Target, the proteasome subunit beta type-3-like protein from the obscura subgroup (possibly one domain of it): MENSAGGNVLAIKGMNCVVIGTDNAADGNLFRVPVHSRLYCGIEGPESHVSAVRKQMTIRVQQLSGQVTPEVYTQNLSSFLQVSPVPYQVDCIVAGLQPVTRRPYIATVDMLGIINYIDDFVAVGKLRPQLHVNCEALYKRNMKLDDVLETMGNTFFTNTDPEVVKEALVFIIRPCSTAN

Starting design, a 66-residue minibinder: MSEKLRKLARKMTDEGVGPEILKEFLKILEEEKDDDYDIQIKLKKEDGEWKVLYLPDPEDLEEEEQ

Computed backbone of the complex, before any changes:
């Protein structure tokens, strides 16, 4: 049943920040990666698959002995999806800030474990085509945080069915002020 | 969380606010020192435009009652 899929997820890079949001108000499909305050993962797919992938990635991250950077998380997610005997029908966005440089990071990992690195913005989910049309019309490089948030709001709510996209939960990923 | 941010967050939670109050909140965030807390917001479409709700940490709200 196509209607059991999780919510849409959208991530947008700003000059010194990343914003990631979901039109499914529940926290299940968009979460902070454990043991890292500046890294988030959003997963779109059937609810049972989203839950399973989240649980398994939580376990795997806690078993890592080193720093969990955005690239380390992305590579582990990719490997998990590639080698899992269960074919998880998910599309994932990993968003955060790189350690030391604090540069914005967005990557996608599809159900086959294929990684794509994103320079600007990306959406996953049923409304991806409309969200990309909206975001392409509004996106500009090097936006300040307030412009990124305005872009996200306008992207979710322009020409989208208000009975489908009623609200969005959004996480703001920005560097600590002393690190700037 | 500074007192200024705490007051604004409570107002946003109680009333829901438009883009102007969001810009004020973000400006104060950029000016504030070293608060290492998660920032999440909820966006909602009302009357043809979207609005922002700030969702503060419940523990921060309970501290003010003492």
């Amino acid at each position: 049943m196509e209607n059991s899929a999780g919510g849409n997820v959208l991530a947008i890079k700003g000059m010194n920040c990343v914003v990631i949001g979901t039109d499914n108000a529940a926290d299940g499909n968009l979460f902070r990666v454990p043991v890292h305050s500046r890294l988030y993962c959003g997963i779109e797919g059937p609810e049972s698959h989203v839950s399973a992938v989240r649980k398994q990635m939580t376990i795997r991250v806690q078993q890592l002995s080193g720093q969990v950077t955005p690239e380390v998380y992305t590579q582990n997610l990719s490997s998990f999806l590639q080698v899992s005997p269960v074919p998880y029908q998910v599309d994932c966005i990993v968003a955060g800030l790189q350690p030391v440089t604090r540069r914005p990071y967005i990557a996608t990992v599809d159900m086959l474990g294929i990684i794509n690195y994103i320079d600007d913005f990306v959406a996953v989910g049923k409304l991806r085509p409309q969200l990309h049309v909206n975001c392409e019309a509004l996106y500009k490089r090097n936006m300040k945080l307030d412009d990124v948030l305005e872009t996200m709001g306008n992207t979710f709510f322009t020409n989208t069915d208000p009975e489908v996209v009623k609200e969005a939960l959004v996480f703001i990923i920005r560097p600590c002020s002393t690190a700037n | 969380m500074s007192e200024k941010l705490r007051k604004l967050a409570r107002k946003m939670t109680d009333e829901g606010v438009g883009p102007e109050i969001l810009k004020e909140f973000l400006k104060i965030l950029e000016e504030e020192k070293d608060d290492d807390y998660d920032i999440q917001i909820k966006l909602k479409k009302e009357d043809g435009e979207w609005k922002v709700l700030y969702l503060p940490d419940p523990e921060d709200l309970e501290e003010e009652e003492q």

The site combined a target strand, E167 to R174, with a neighboring helical surface bearing L145, L149 and F157. The binder's first strand paired with the target strand through backbone hydrogen bonds, while its second helix and W50 rested on the helical surface. All structures and binding outcomes here were computed, and none was measured in an experiment.

Each round made one or two swaps in the incumbent, the best design up to that point.

## Round 1: E30D and K45Y

Binder E30 grazed target L145, while binder K45 lay against target F157 and hydrogen-bonded to its backbone. With E30D and K45Y, predicted binding improved, and the pair became part of the incumbent.

D30 formed a salt bridge with target R174. Y45 stayed against F157 and made a backbone hydrogen bond with target K166, extending the strand pairing. Either change could have supplied the gain.

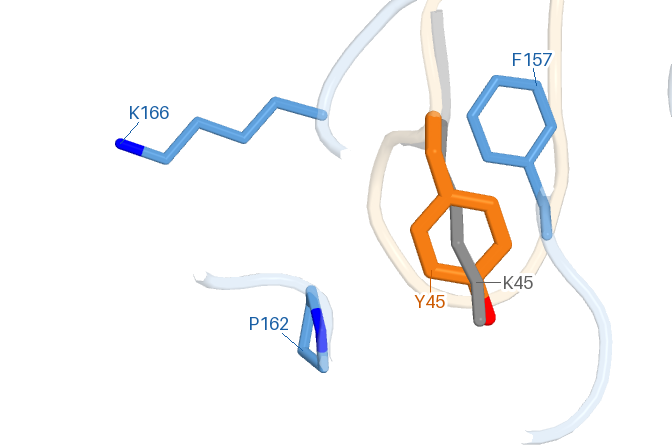
K45Y beside target F157, P162 and K166, with the old side chain gray, the new one orange and target residues blue. Each close-up shows one of several predicted models, with close polar atoms joined by dashes; the description keeps to bonds found in a majority of the models.

## Round 2: K44S

K44S shortened a binder lysine that only brushed target F157, K166 and E167. The variant came out behind in the prediction and was dropped.

Serine kept the same faint contacts. Farther away, binder D36 lost its salt bridge to target R102, and binder Y37 its hydrogen bonds to target R174. Nothing local explained those losses.

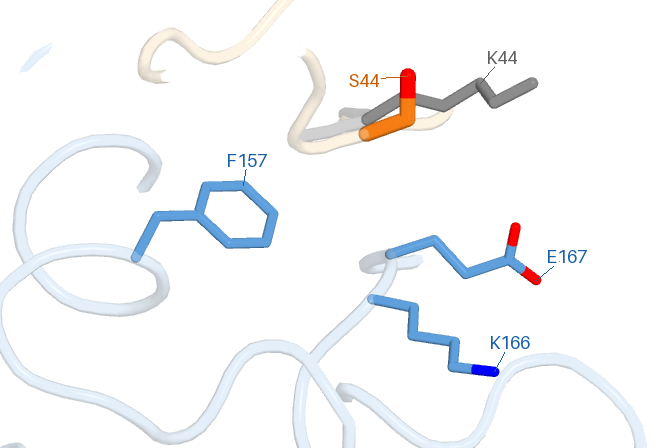
K44S with target F157, K166 and E167.

## Round 3: D30F and Y45N

D30F replaced the binder's salt-bridge partner for target R174, and Y45N removed the ring lying on target F157. Predicted affinity fell sharply, so the incumbent stayed.

The model could not place this binder reliably. Losing a charge pair and losing cover for a hydrophobic surface were both plausible causes.

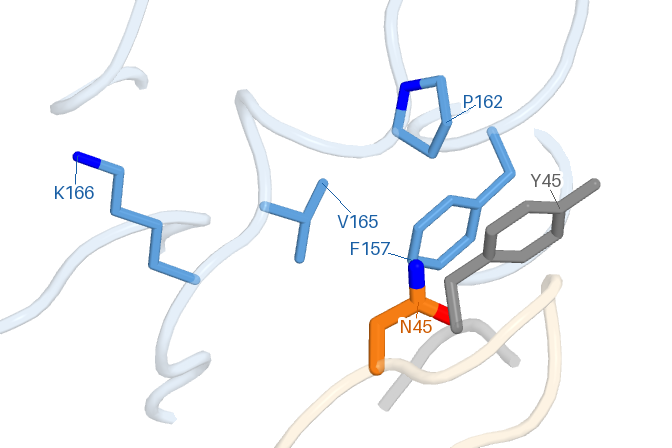
Y45N near target F157, P162, V165 and K166.

## Round 4: L43F

Binder L43 nestled against target F157 and V170, its backbone bonded to target A168. L43F made the design less likely to bind, by the model, and was rejected.

The ring kept those contacts and added target L149, M152 and G153, but binder D36 lost its hold on target R102 and P175. A bulky, rigid side chain may have shifted how the whole strand sat.

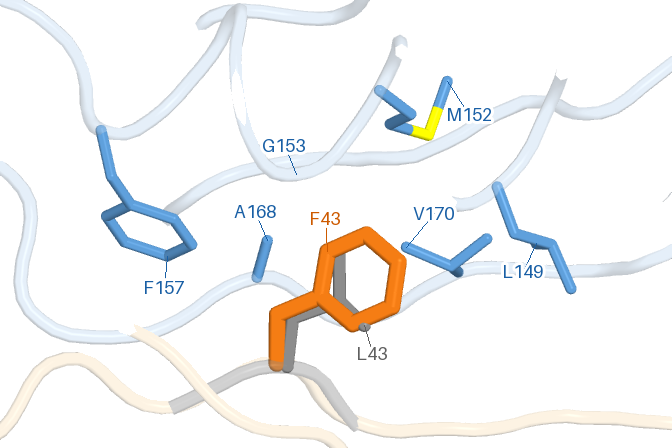
L43F among target L149, M152, G153, F157, A168 and V170.

## Round 5: D34I and W50S

Binder D34, in a loop, skimmed target C176. Binder W50 covered target E150, G153 and F157 and hydrogen-bonded to N154. D34I with W50S greatly reduced predicted binding, and neither was kept.

No dependable binding arrangement emerged. Losing the broad tryptophan ring seemed the likelier cause, though the loop swap may have contributed.

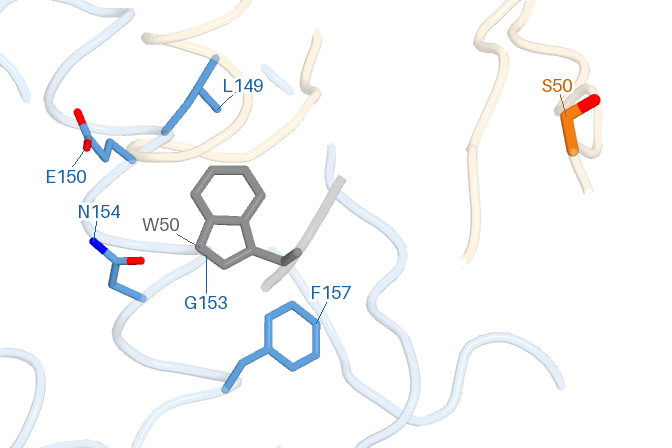
W50S, laid onto the earlier design's pose, with target L149, E150, G153, N154 and F157.

## Round 6: D35Y

D35Y put an aromatic ring at a binder loop position that had only slight contact with target C176. Predicted binding was essentially unchanged, and the incumbent stood.

Tyrosine made the same glancing contact, apparently finding no surface to settle on.

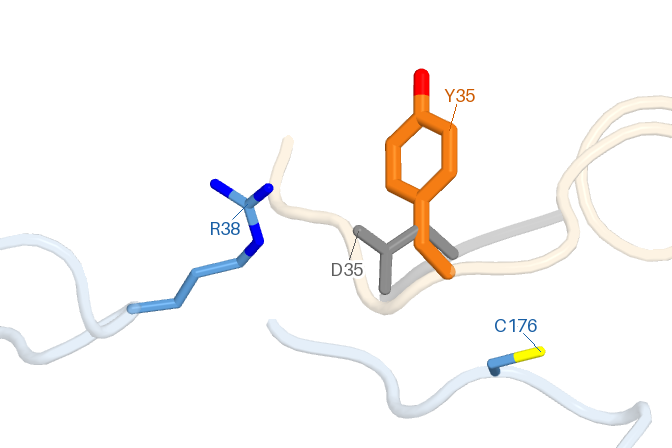
D35Y near target R38 and C176.

## Round 7: I41K

Binder I41 sat mid-strand against target V170 and I172, with a backbone hydrogen bond to V170. I41K came out far behind in the prediction and was discarded.

The complex could no longer be modelled with confidence. Burying a charge among hydrophobic side chains is costly, which probably explained this single swap's effect.

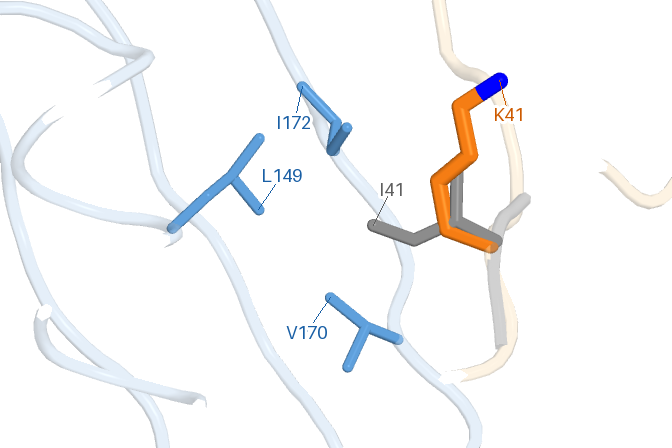
I41K facing target L149, V170 and I172.

## Round 8: D36M and W50L

Binder D36 had a salt bridge to target R102, hydrogen bonds to R38 and C176, and contacts with L97 and P175. Binder W50 still spanned target E150 to F157. With D36M and W50L, predicted affinity fell, and both were set aside.

M36 made no lasting contact. L50 still reached G153 and F157 but gave up E150 and the N154 hydrogen bond, and binder Y45 lost its backbone bond to target K166. Both ends of the interface appeared to loosen, so neither swap could be singled out.

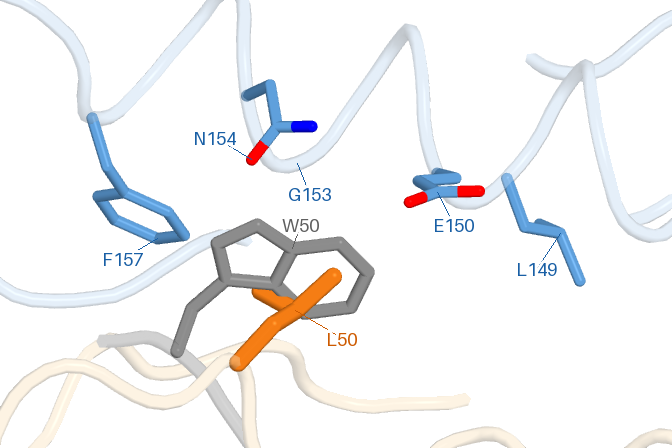
L50 replacing W50 beside target L149, E150, G153, N154 and F157.

## Round 9: L43M

L43M revisited the binder leucine resting on target F157 and V170. The prediction came out about level, so leucine stayed.

Methionine preserved those contacts and reached target L149 and M152, while binder Y37 lost a hydrogen bond to target R174. A flexible hydrophobic chain probably adapted to this space more easily than phenylalanine had.

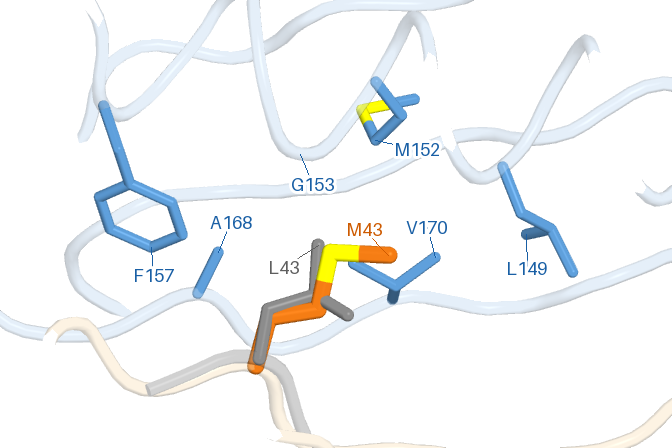
L43M among target L149, M152, G153, F157, A168 and V170.

## Round 10: Q40Y and Y45V

Binder Q40 lay across target L169 and F171, and binder Y45 met target F157 and K166. Q40Y with Y45V reduced predicted binding, leaving the incumbent in place.

The new tyrosine touched the same partners as glutamine. V45 kept F157 but lost the backbone bond to K166, and binder D36 lost its salt bridge to target R102. Weaker pairing at the strand's end may have mattered, though the swaps were not tested separately.

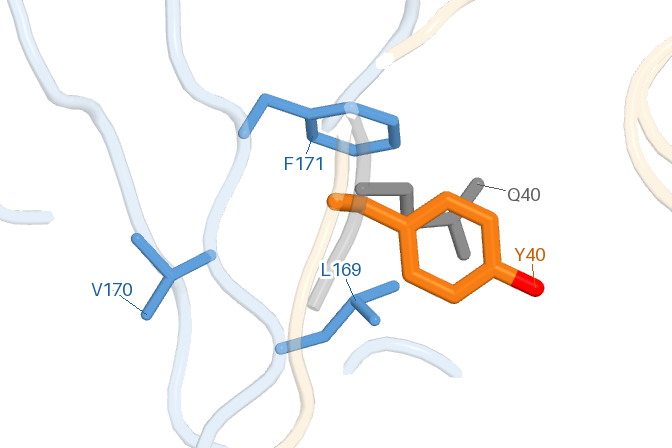
Q40Y over target L169, V170 and F171.

## Round 11: D38T and L43E

Binder D38 hydrogen-bonded to target Y40 and touched I173, while binder L43 lay on target F157 and V170. Carrying D38T and L43E, the design was much less likely to bind, by the model, and went no further.

Its position on the target was uncertain. Glutamate in the hydrophobic space at binder position 43 was the main suspect, although threonine's share was unknown.

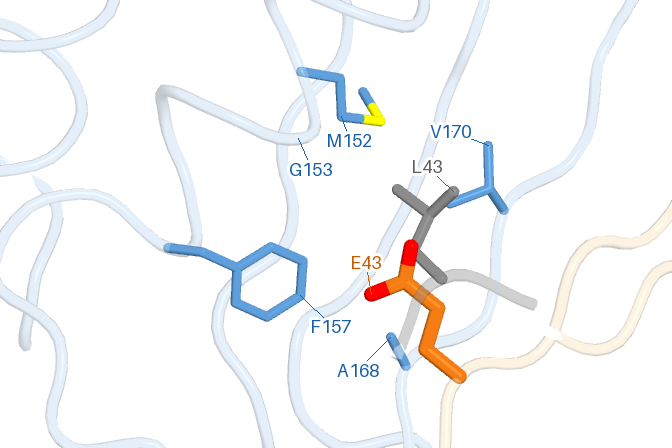
L43E facing target M152, G153, F157, A168 and V170.

## Round 12: P19I and Q40K

Binder P19, in the second helix, had no consistent target contact, and binder Q40 rested on target L169 and F171. Predicted affinity rose with P19I and Q40K, making this the new incumbent.

I19 reached target L149 and E150, and binder K23 gained a salt bridge to E150. K40 kept glutamine's partners, presumably through its long carbon chain. The new helix contacts suggested a benefit from P19I, but it was not isolated. Binder D36 lost its R102 salt bridge here too, so that loss alone was a poor guide to outcomes.

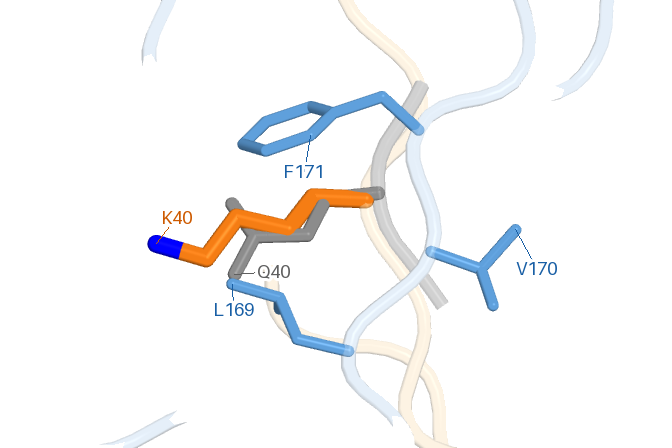
Q40K over target L169, V170 and F171.

## Round 13: I19Q and L26N

I19Q and L26N put polar amides in the binder helix, where I19 had touched target L149 and E150, and L26 had touched target L145. Predicted binding dropped steeply, and the incumbent held.

Q19 lost steady contact, N26 only grazed target L145 and R174, and the salt bridge from binder K23 to target E150 disappeared. Binder D36 regained contacts, but the helix had probably lost its hydrophobic footing.

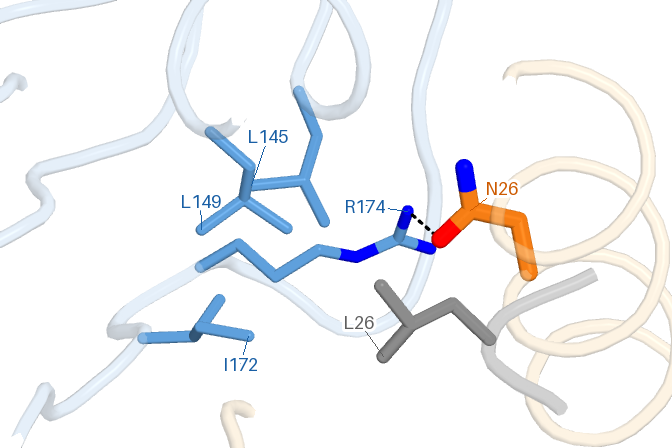
L26N near target L145, L149, I172 and R174.

## Round 14: D38V

Binder D38 formed a salt bridge with target R32 and a hydrogen bond with target Y40. D38V came out ahead in the prediction and was carried forward.

Valine traded those polar bonds for close contact with target Y40, F171 and I173, and binder D36 regained its backbone bond to target R38. Valine favors strands, and it likely suited these aromatic and aliphatic neighbors better than a charge did.

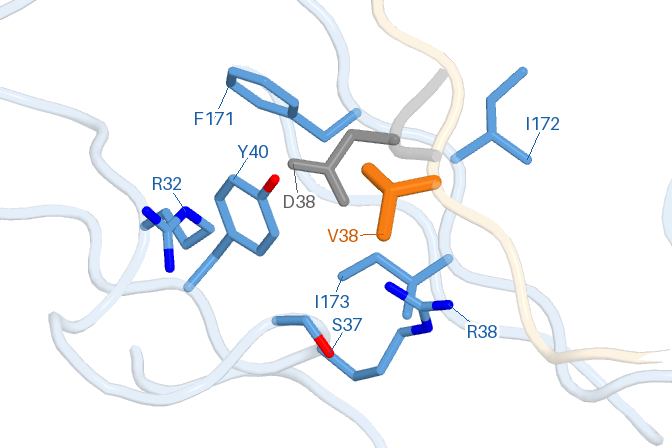
D38V with target R32, S37, R38, Y40, F171, I172 and I173.

## Round 15: K7E and D35E

Binder K7, in the first helix, had no regular contact with the target, and binder D35 brushed target R38 and C176. K7E with D35E left predicted binding much as it was, and neither was adopted.

E7 stayed clear of the target and E35 only skimmed C176, consistent with both positions being peripheral.

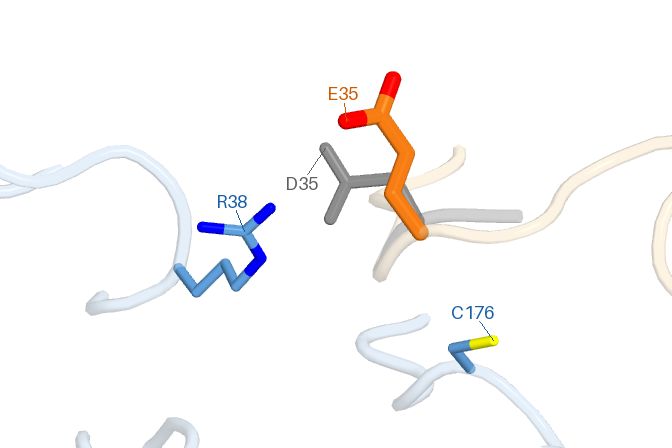
D35E near target R38 and C176.

## Round 16: D34T and I41L

Binder D34 lightly touched target C176, and binder I41 fitted against target V170 and I172. Predicted affinity fell a long way with D34T and I41L, so both were rejected.

T34 made the same faint contact. L41 kept its backbone bond but lost side-chain contact with V170, and binder I19 slipped off target L149. Isoleucine's branching may have mattered, although a role for position 34 could not be excluded.

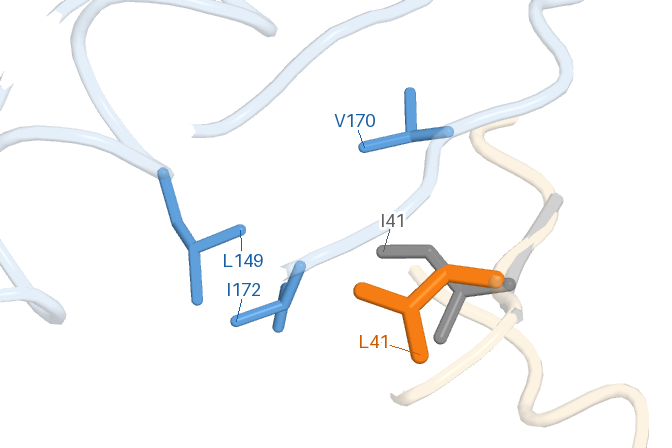
I41L facing target L149, V170 and I172.

## What this target wants

The best design came from round 14, combining P19I, E30D, D38V, Q40K and K45Y: MSEKLRKLARKMTDEGVGIEILKEFLKILDEEKDDDYVIKIKLKYEDGEWKVLYLPDPEDLEEEEQ

It finished far ahead of the start in predicted binding, with a confidently modelled interface.

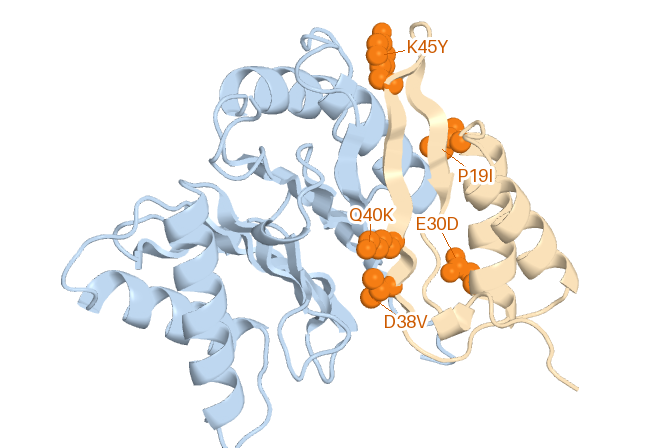
The final complex, target pale blue and binder pale orange, with side chains that differ from the start as orange spheres.

The predictions favor a binder strand, positions 37 to 45, paired with the target from R174 to K166 and backed by well-fitted hydrophobic side chains. That means valine at binder position 38 against target Y40, F171 and I173, isoleucine at 41 against V170 and I172, and leucine or methionine at 43 against F157 and V170.

With less certainty, because the swaps came in pairs, they favor aromatic Y45 and W50 around target F157, and hydrophobic I19 and L26 on target L149 and L145. Charge pairs belong at the rim, as with binder D30 and target R174, or binder K23 and target E150.

The predictions argue against charges at binder positions 41 and 43, phenylalanine at 43, serine at 44, and small or polar replacements for the hydrophobic anchors. Even leucine at 41 deserves caution, whereas positions 7 and 35 appear tolerant.